# Nanobody variants against a KTSC domain-containing protein from Modestobacter

Target sequence: MRRAHVQSSSVRSVGYDLDSQVLQLEFVDGGVYDYLDVPPEEALAMLESASIGRYVNTSIKPRFRCRPVRRAA

Starting nanobody, numbered sequentially along the chain: EVQLVESGGGLVQPGGSLRLSCAASGFTGRPLIMGWFRQAPGQEREFVALIDTDSGATDYSDSARGRFTISRDNAKNTVYLQMNSLKPEDTGVYFCAAMGPAAGDDPYLRAYWGQGTQVTVSS

A model of the two together, with the target as the first chain:
């Protein structure tokens, strides 16, 4: 999955796959995680938010299953 | 600067059809994902349809599936929503949405929204 850079102190890059509804987040510590069954409106709301990092911590992590792609160094 | 310009809204009878257009400008290349959300008065904005502009993969809400078709013209950075078998419940403001990096000094992935076009389905 390709990712693009975002402006955030905690998230370096974001990818979203419309077919599988997987939101992939690369964190600044190097960790990469897939968040499963994330509706596209959530991905858009995250990108629109005042703080991507806060949105991830308050709205993504508590609500969607996650699997590691690459753990933090 | 990013602009999303919707057109094609209007008043139509139940069972009728409308075709919405959204032209995108100001992105580096083309937006990654484009599509449509709608909002009725007093309600939250709801997902209607999205398309991946590279692969052509589409996703529809349950209310849109089977009646609405999203398509793209990448040469024009434009997406279309063909709405058939319209119902009064489809009434609302239809917003174009896009996900992509703006051209210029702001290279970050962001979400962008148009001003909206009114669709009214009434007998």

Nothing here was measured in a lab: the structures are predicted, and each outcome is a computed judgment of the interface.

## CDR3 and its target neighbors

What happens with glycine in place of Tyr108, in the nanobody's CDR3?

Predicted binding is far weaker, so the starting design remains the current lead. The tyrosine lies along the target's loop residues His5, Val6 and Gln7, whereas glycine only grazes His5. The binder's Arg110 also loses its hydrogen bond to Gln7, suggesting that the ring both covers this loop and steadies CDR3.

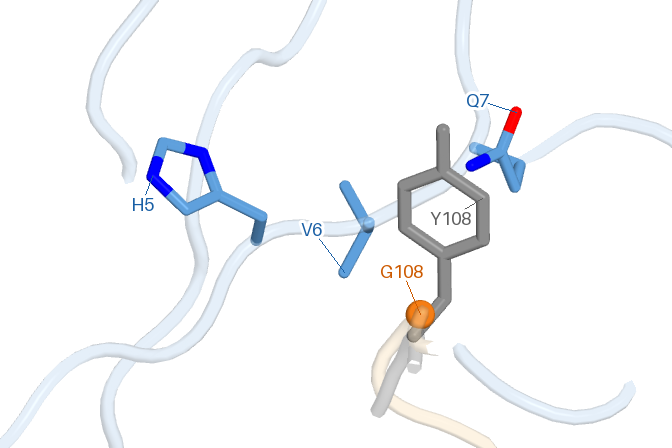
Glycine (orange) in place of Tyr108 (gray), with the target's His5, Val6 and Gln7 in blue. In every panel, a dashed line is a polar contact in that particular model; the discussion ignores those that don't recur across predictions.

How does histidine in place of Ala111 fare?

It ranks far worse. This CDR3 alanine rests against Leu44 on the target's helix, where a larger, polar ring may be hard to fit. The variant cannot be placed reliably on the target, so its contacts are unknown.

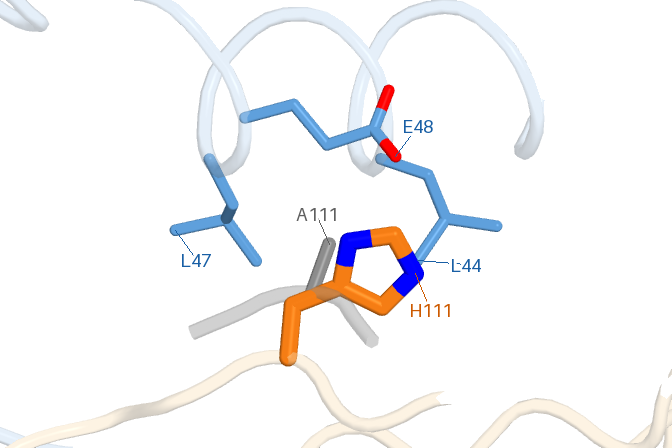
Histidine in place of Ala111, with the target's Leu44, Leu47 and Glu48.

What about histidine in place of the neighboring Arg110?

This mutation weakens predicted binding. Arginine donates a hydrogen bond to the target's Gln7, while histidine merely brushes the target's Leu47. The shorter side chain probably cannot span the gap to the glutamine.

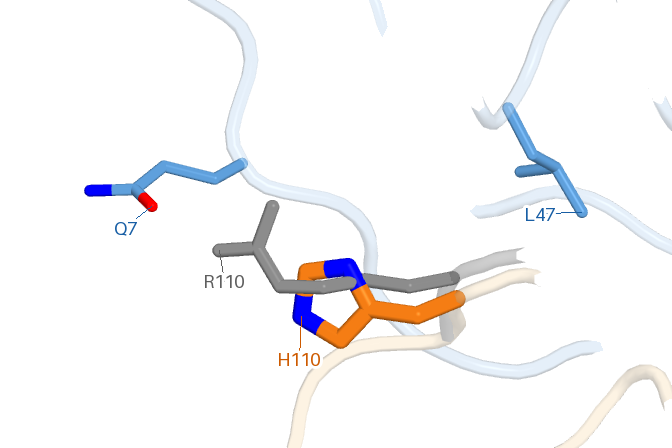
Histidine in place of Arg110, with the target's Gln7 and Leu47.

What does tryptophan in place of Ala98 do at the base of CDR3?

The variant ranks worse. Alanine has a faint contact with the target's Leu44, and tryptophan finds no consistent partner. Elsewhere, the binder's Arg30 and Pro31 gain backbone hydrogen bonds to the target's Arg2, but this brings two positive arginines together, and the binder's Arg110 loses its bond to Gln7. The bulky ring may act indirectly, by displacing the binding loops.

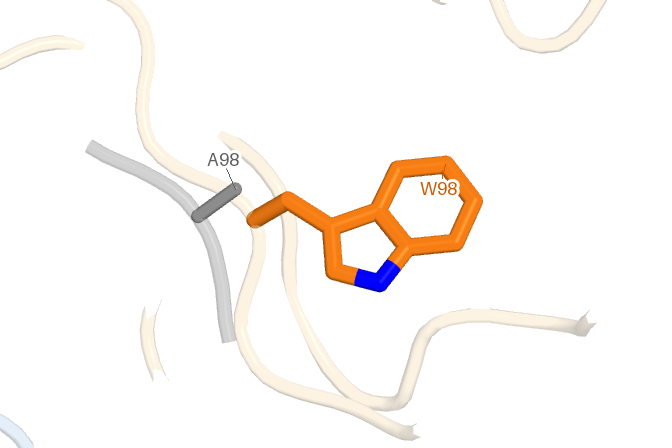
Tryptophan in place of Ala98, with no target residue near enough to draw.

How does valine in place of Ala111 compare?

Predicted binding is stronger, and this variant becomes the current lead. Where alanine reaches only Leu44 of the target's helix, valine meets Leu44, Leu47 and Glu48. Its two methyl groups seem to fill a small nonpolar space that suits histidine poorly.

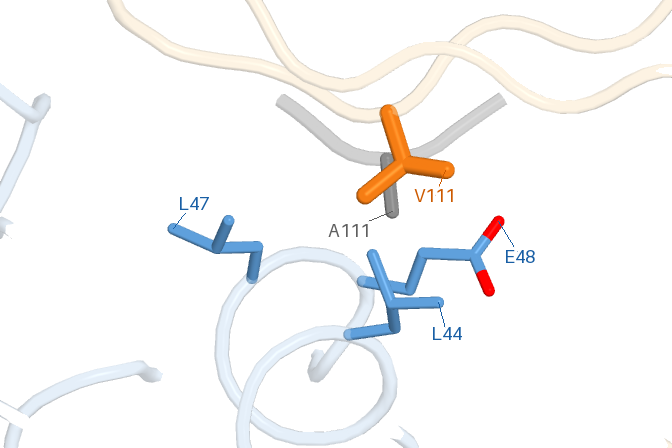
Valine in place of Ala111, with the target's Leu44, Leu47 and Glu48.

With Val111 carried forward, what comes of tryptophan in place of Leu109?

The result ranks far worse. Leucine nestles among the target's Ala4, Val6, Val14 and Leu47, and its backbone forms a hydrogen bond with that of the target's His5. Tryptophan is plausibly too large for this hydrophobic niche, though the prediction yields no dependable arrangement to inspect.

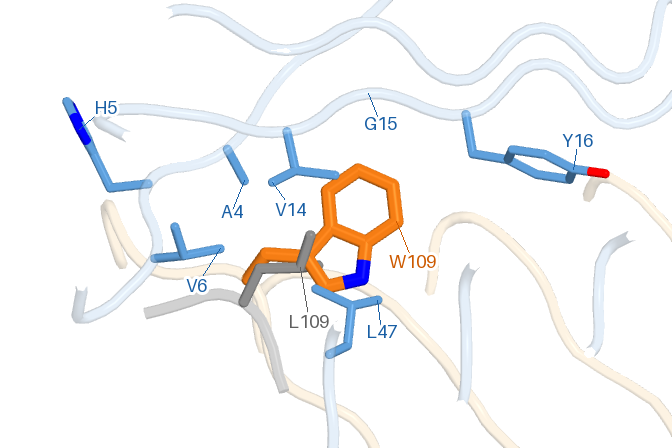
Tryptophan in place of Leu109, with target residues including Ala4, His5, Val6, Val14 and Leu47.

## CDR2, CDR1 and the target's strand

What is the effect of asparagine in place of Asp52, in CDR2?

Predicted binding is weaker. The aspartate touches the target's Leu18 and sits near its Asp17, another negative charge. Asparagine keeps the Leu18 contact and removes the apparent repulsion, so the contacts do not explain the decline.

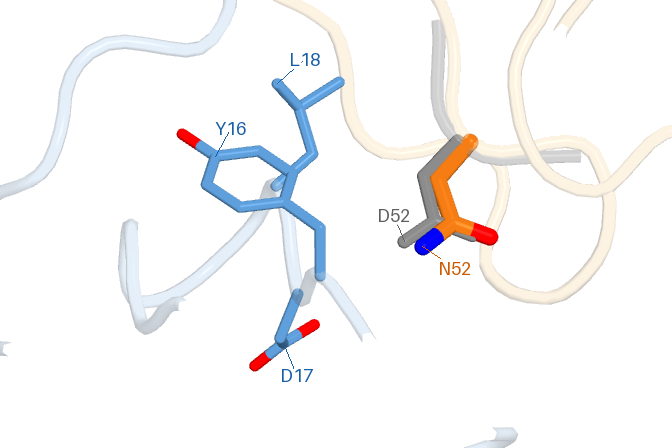
Asparagine in place of Asp52, with the target's Tyr16, Asp17 and Leu18.

And tryptophan in place of Ile33, in CDR1?

This variant ranks far worse than the current lead. Isoleucine leans on Tyr16 in a target strand, and tryptophan keeps that contact while extending to the target's Ala43 and Leu44. Meanwhile the binder's Met99 parts from Leu44, and its Leu109 from the target's Val14. The added bulk appears to disturb the surrounding fit.

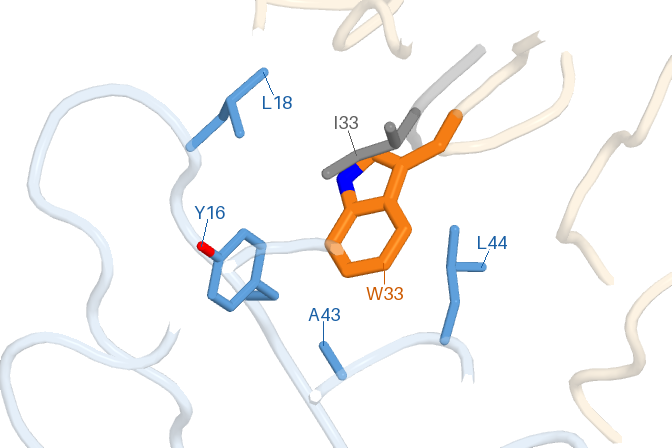
Tryptophan in place of Ile33, with the target's Tyr16, Leu18, Ala43 and Leu44.

## CDR3 along the target's N-terminal loop

Where does isoleucine in place of Pro101 leave the design?

It ranks better and takes over as the current lead. Either residue only skims the target's Ala4. The binder's framework residue Phe47 gains contact with the target's Pro40, while its Leu109 draws away from the target's Val6 and Val14. Removing proline's backbone constraint may let CDR3 settle differently, but these mixed changes give no clear explanation.

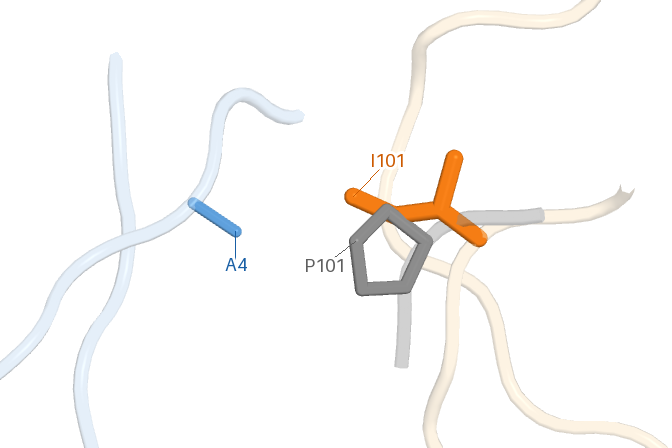
Isoleucine in place of Pro101, with the target's Ala4.

Alongside Ile101 and Val111, how does isoleucine in place of Tyr108 perform?

Binding is predicted to be weaker. Isoleucine still meets the target's His5 and Val6 but misses Gln7, so it seems an incomplete substitute for the broad ring. Farther away, the binder's Phe37, Phe47 and Leu50 lose contact with the target's Glu41, Pro40 and Leu18, respectively. The binder's Asp59 picks up Pro40 but also approaches the negatively charged Glu41.

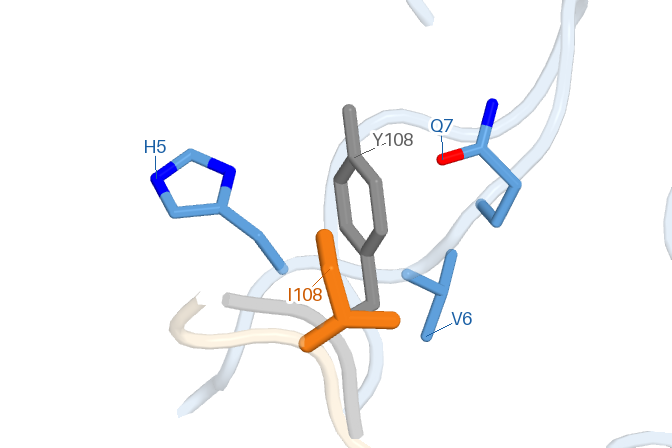
Isoleucine in place of Tyr108, with the target's His5, Val6 and Gln7.

What does glycine in place of Tyr108 do in this background?

It ranks worse, a smaller drop than it causes in the starting design. A backbone hydrogen bond to the target's His5 replaces the ring's contacts with His5, Val6 and Gln7. The binder's Leu109 regains the target's Val14, but Arg110, Phe37 and Phe47 lose their respective target partners Gln7, Glu41 and Pro40. The new bond apparently cannot make up for the missing side chain.

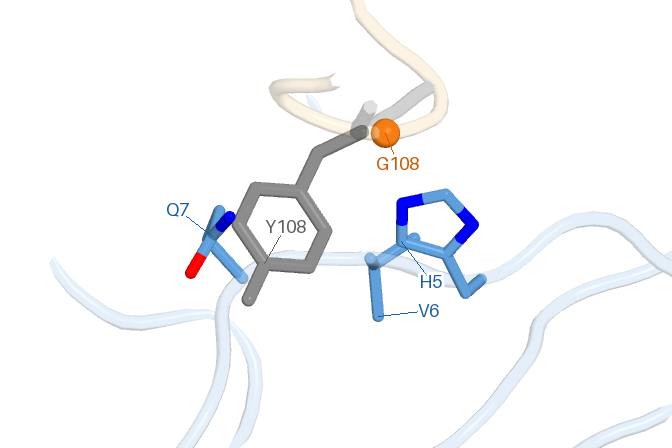
Glycine in place of Tyr108, with the target's His5, Val6 and Gln7.

## The interface rim at CDR2 and CDR1

What follows from tyrosine in place of Ala57, in CDR2?

Predicted binding is about the same, and the current lead keeps alanine. Tyrosine turns marginal contacts with the target's loop residues Leu18 and Asp19 into firm ones. Losses elsewhere may offset this: the binder's Asp59 gives up its hydrogen bond to the target's Gln21, and Phe37 separates from the target's Glu41.

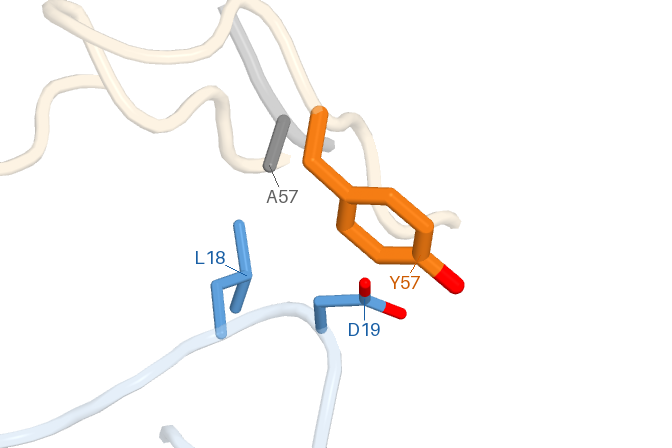
Tyrosine in place of Ala57, with the target's Leu18 and Asp19.

How about phenylalanine in place of Leu32, in CDR1?

The variant ranks better, so Phe32 joins Ile101 and Val111 in the current lead. Leucine makes no lasting contact, whereas phenylalanine lies against Arg2 in the target's N-terminal loop. Aromatic rings pair well with arginine's flat, positively charged end and its hydrocarbon stem, which may account for the gain.

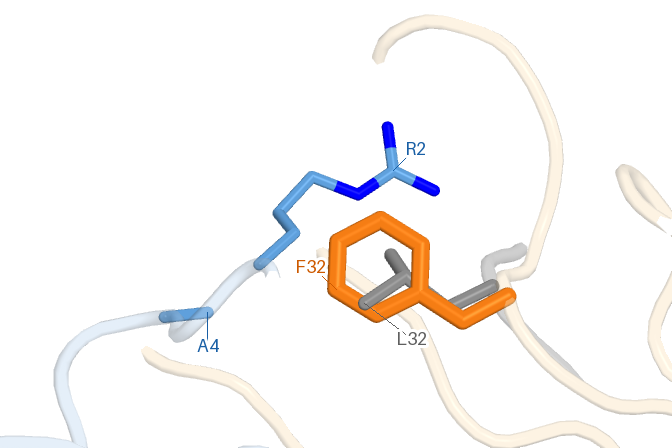
Phenylalanine in place of Leu32, with the target's Arg2 and Ala4.

## Side chains facing the helix, strand and loop

What changes with aspartate in place of Val111?

Predicted binding becomes weaker. Aspartate retains valine's contacts with the target's Leu47 and Glu48, but loses Leu44 and sets a negative charge beside Glu48. The binder's Trp113 also loses its hydrogen bond to that glutamate. Repulsion probably outweighs the contacts recovered by the binder's Met99 with Leu44 and by Leu109 with the target's Val6 and Val14.

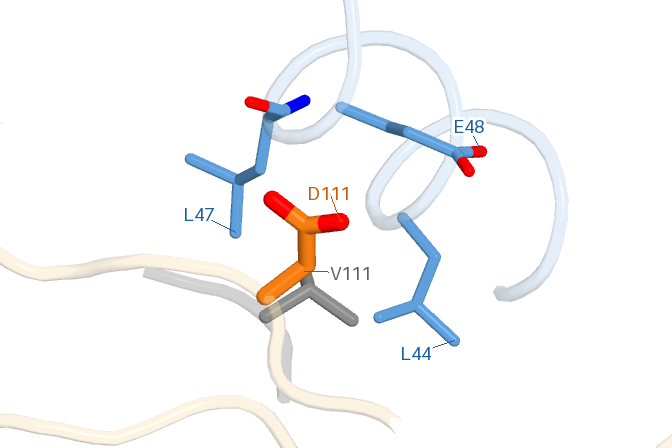
Aspartate in place of Val111, with the target's Leu44, Leu47 and Glu48.

With Phe32 next door, how does tryptophan in place of Ile33 fare?

Again it ranks far worse. This time tryptophan contacts only the target's Tyr16, as isoleucine does. The binder's Asp54 gains a salt bridge to the target's Arg2, but Phe37 and Ala57 lose touch with the target's Glu41 and Asp19, and Asp59 loses its bond to the target's Gln21. In both backgrounds, the large ring seems to cost contacts elsewhere.

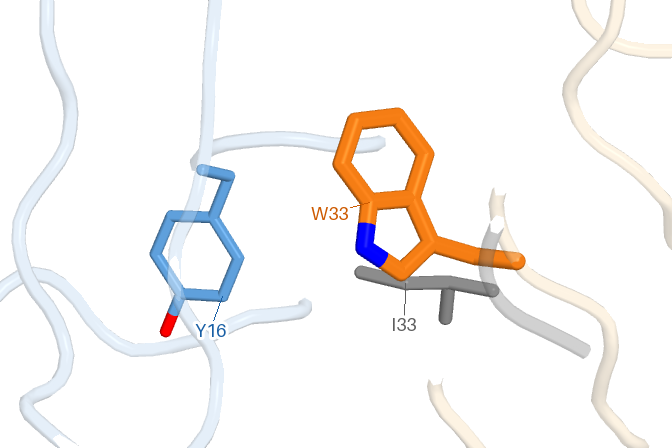
Tryptophan in place of Ile33, with the target's Tyr16.

What results from glutamate in place of Tyr108?

Predicted binding is weaker, and tyrosine stays. Glutamate reaches the target's Val6 and Gln7 but gives up His5, and the binder's Arg110 no longer bonds to Gln7. Like glycine and isoleucine, it appears unable to cover the whole stretch that tyrosine spans.

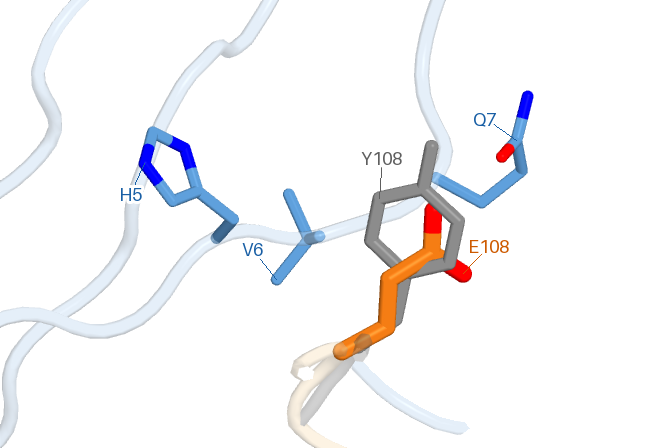
Glutamate in place of Tyr108, with the target's His5, Val6 and Gln7.

## The whole interface

The best design overall has phenylalanine in place of Leu32, isoleucine in place of Pro101 and valine in place of Ala111. It ranks far better than the start, and its interface is predicted with confidence.

Its sequence: EVQLVESGGGLVQPGGSLRLSCAASGFTGRPFIMGWFRQAPGQEREFVALIDTDSGATDYSDSARGRFTISRDNAKNTVYLQMNSLKPEDTGVYFCAAMGIAAGDDPYLRVYWGQGTQVTVSS

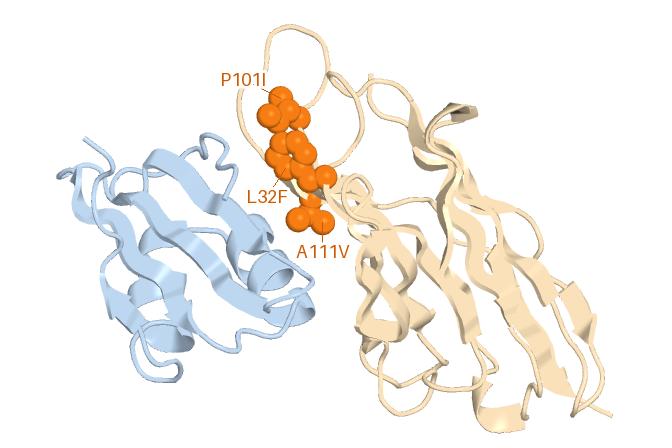
The final complex, with the target pale blue, the binder pale orange and the side chains that differ from the start as orange spheres.

Along the target's N-terminal loop, the predictions favor aromatic binder residues: Phe32 against Arg2, and Tyr108 across His5, Val6 and Gln7. They also favor the binder's Leu109 between Ala4 and Leu47, with its backbone bonded to His5, and the long Arg110 reaching Gln7. Isoleucine is preferred to proline at binder position 101, for unclear reasons.

Against the target's helix, they favor a compact, nonpolar side chain at binder position 111. The binder's Phe37, Phe47, Met99 and Trp113 also cover this helix, while its Leu50 and Asp59 meet the target's Leu18 and Pro40, although none of these binder positions is varied. Near the target's Tyr16 and Leu18, the preference is to keep the binder's Ile33 and Asp52.

The predictions disfavor tryptophan at binder positions 33, 98 and 109, histidine at 110 or 111, a negative charge at 111, and loss of the ring at 108. They reward added bulk only selectively, so each new contact should be weighed against what the rest of the interface gives up.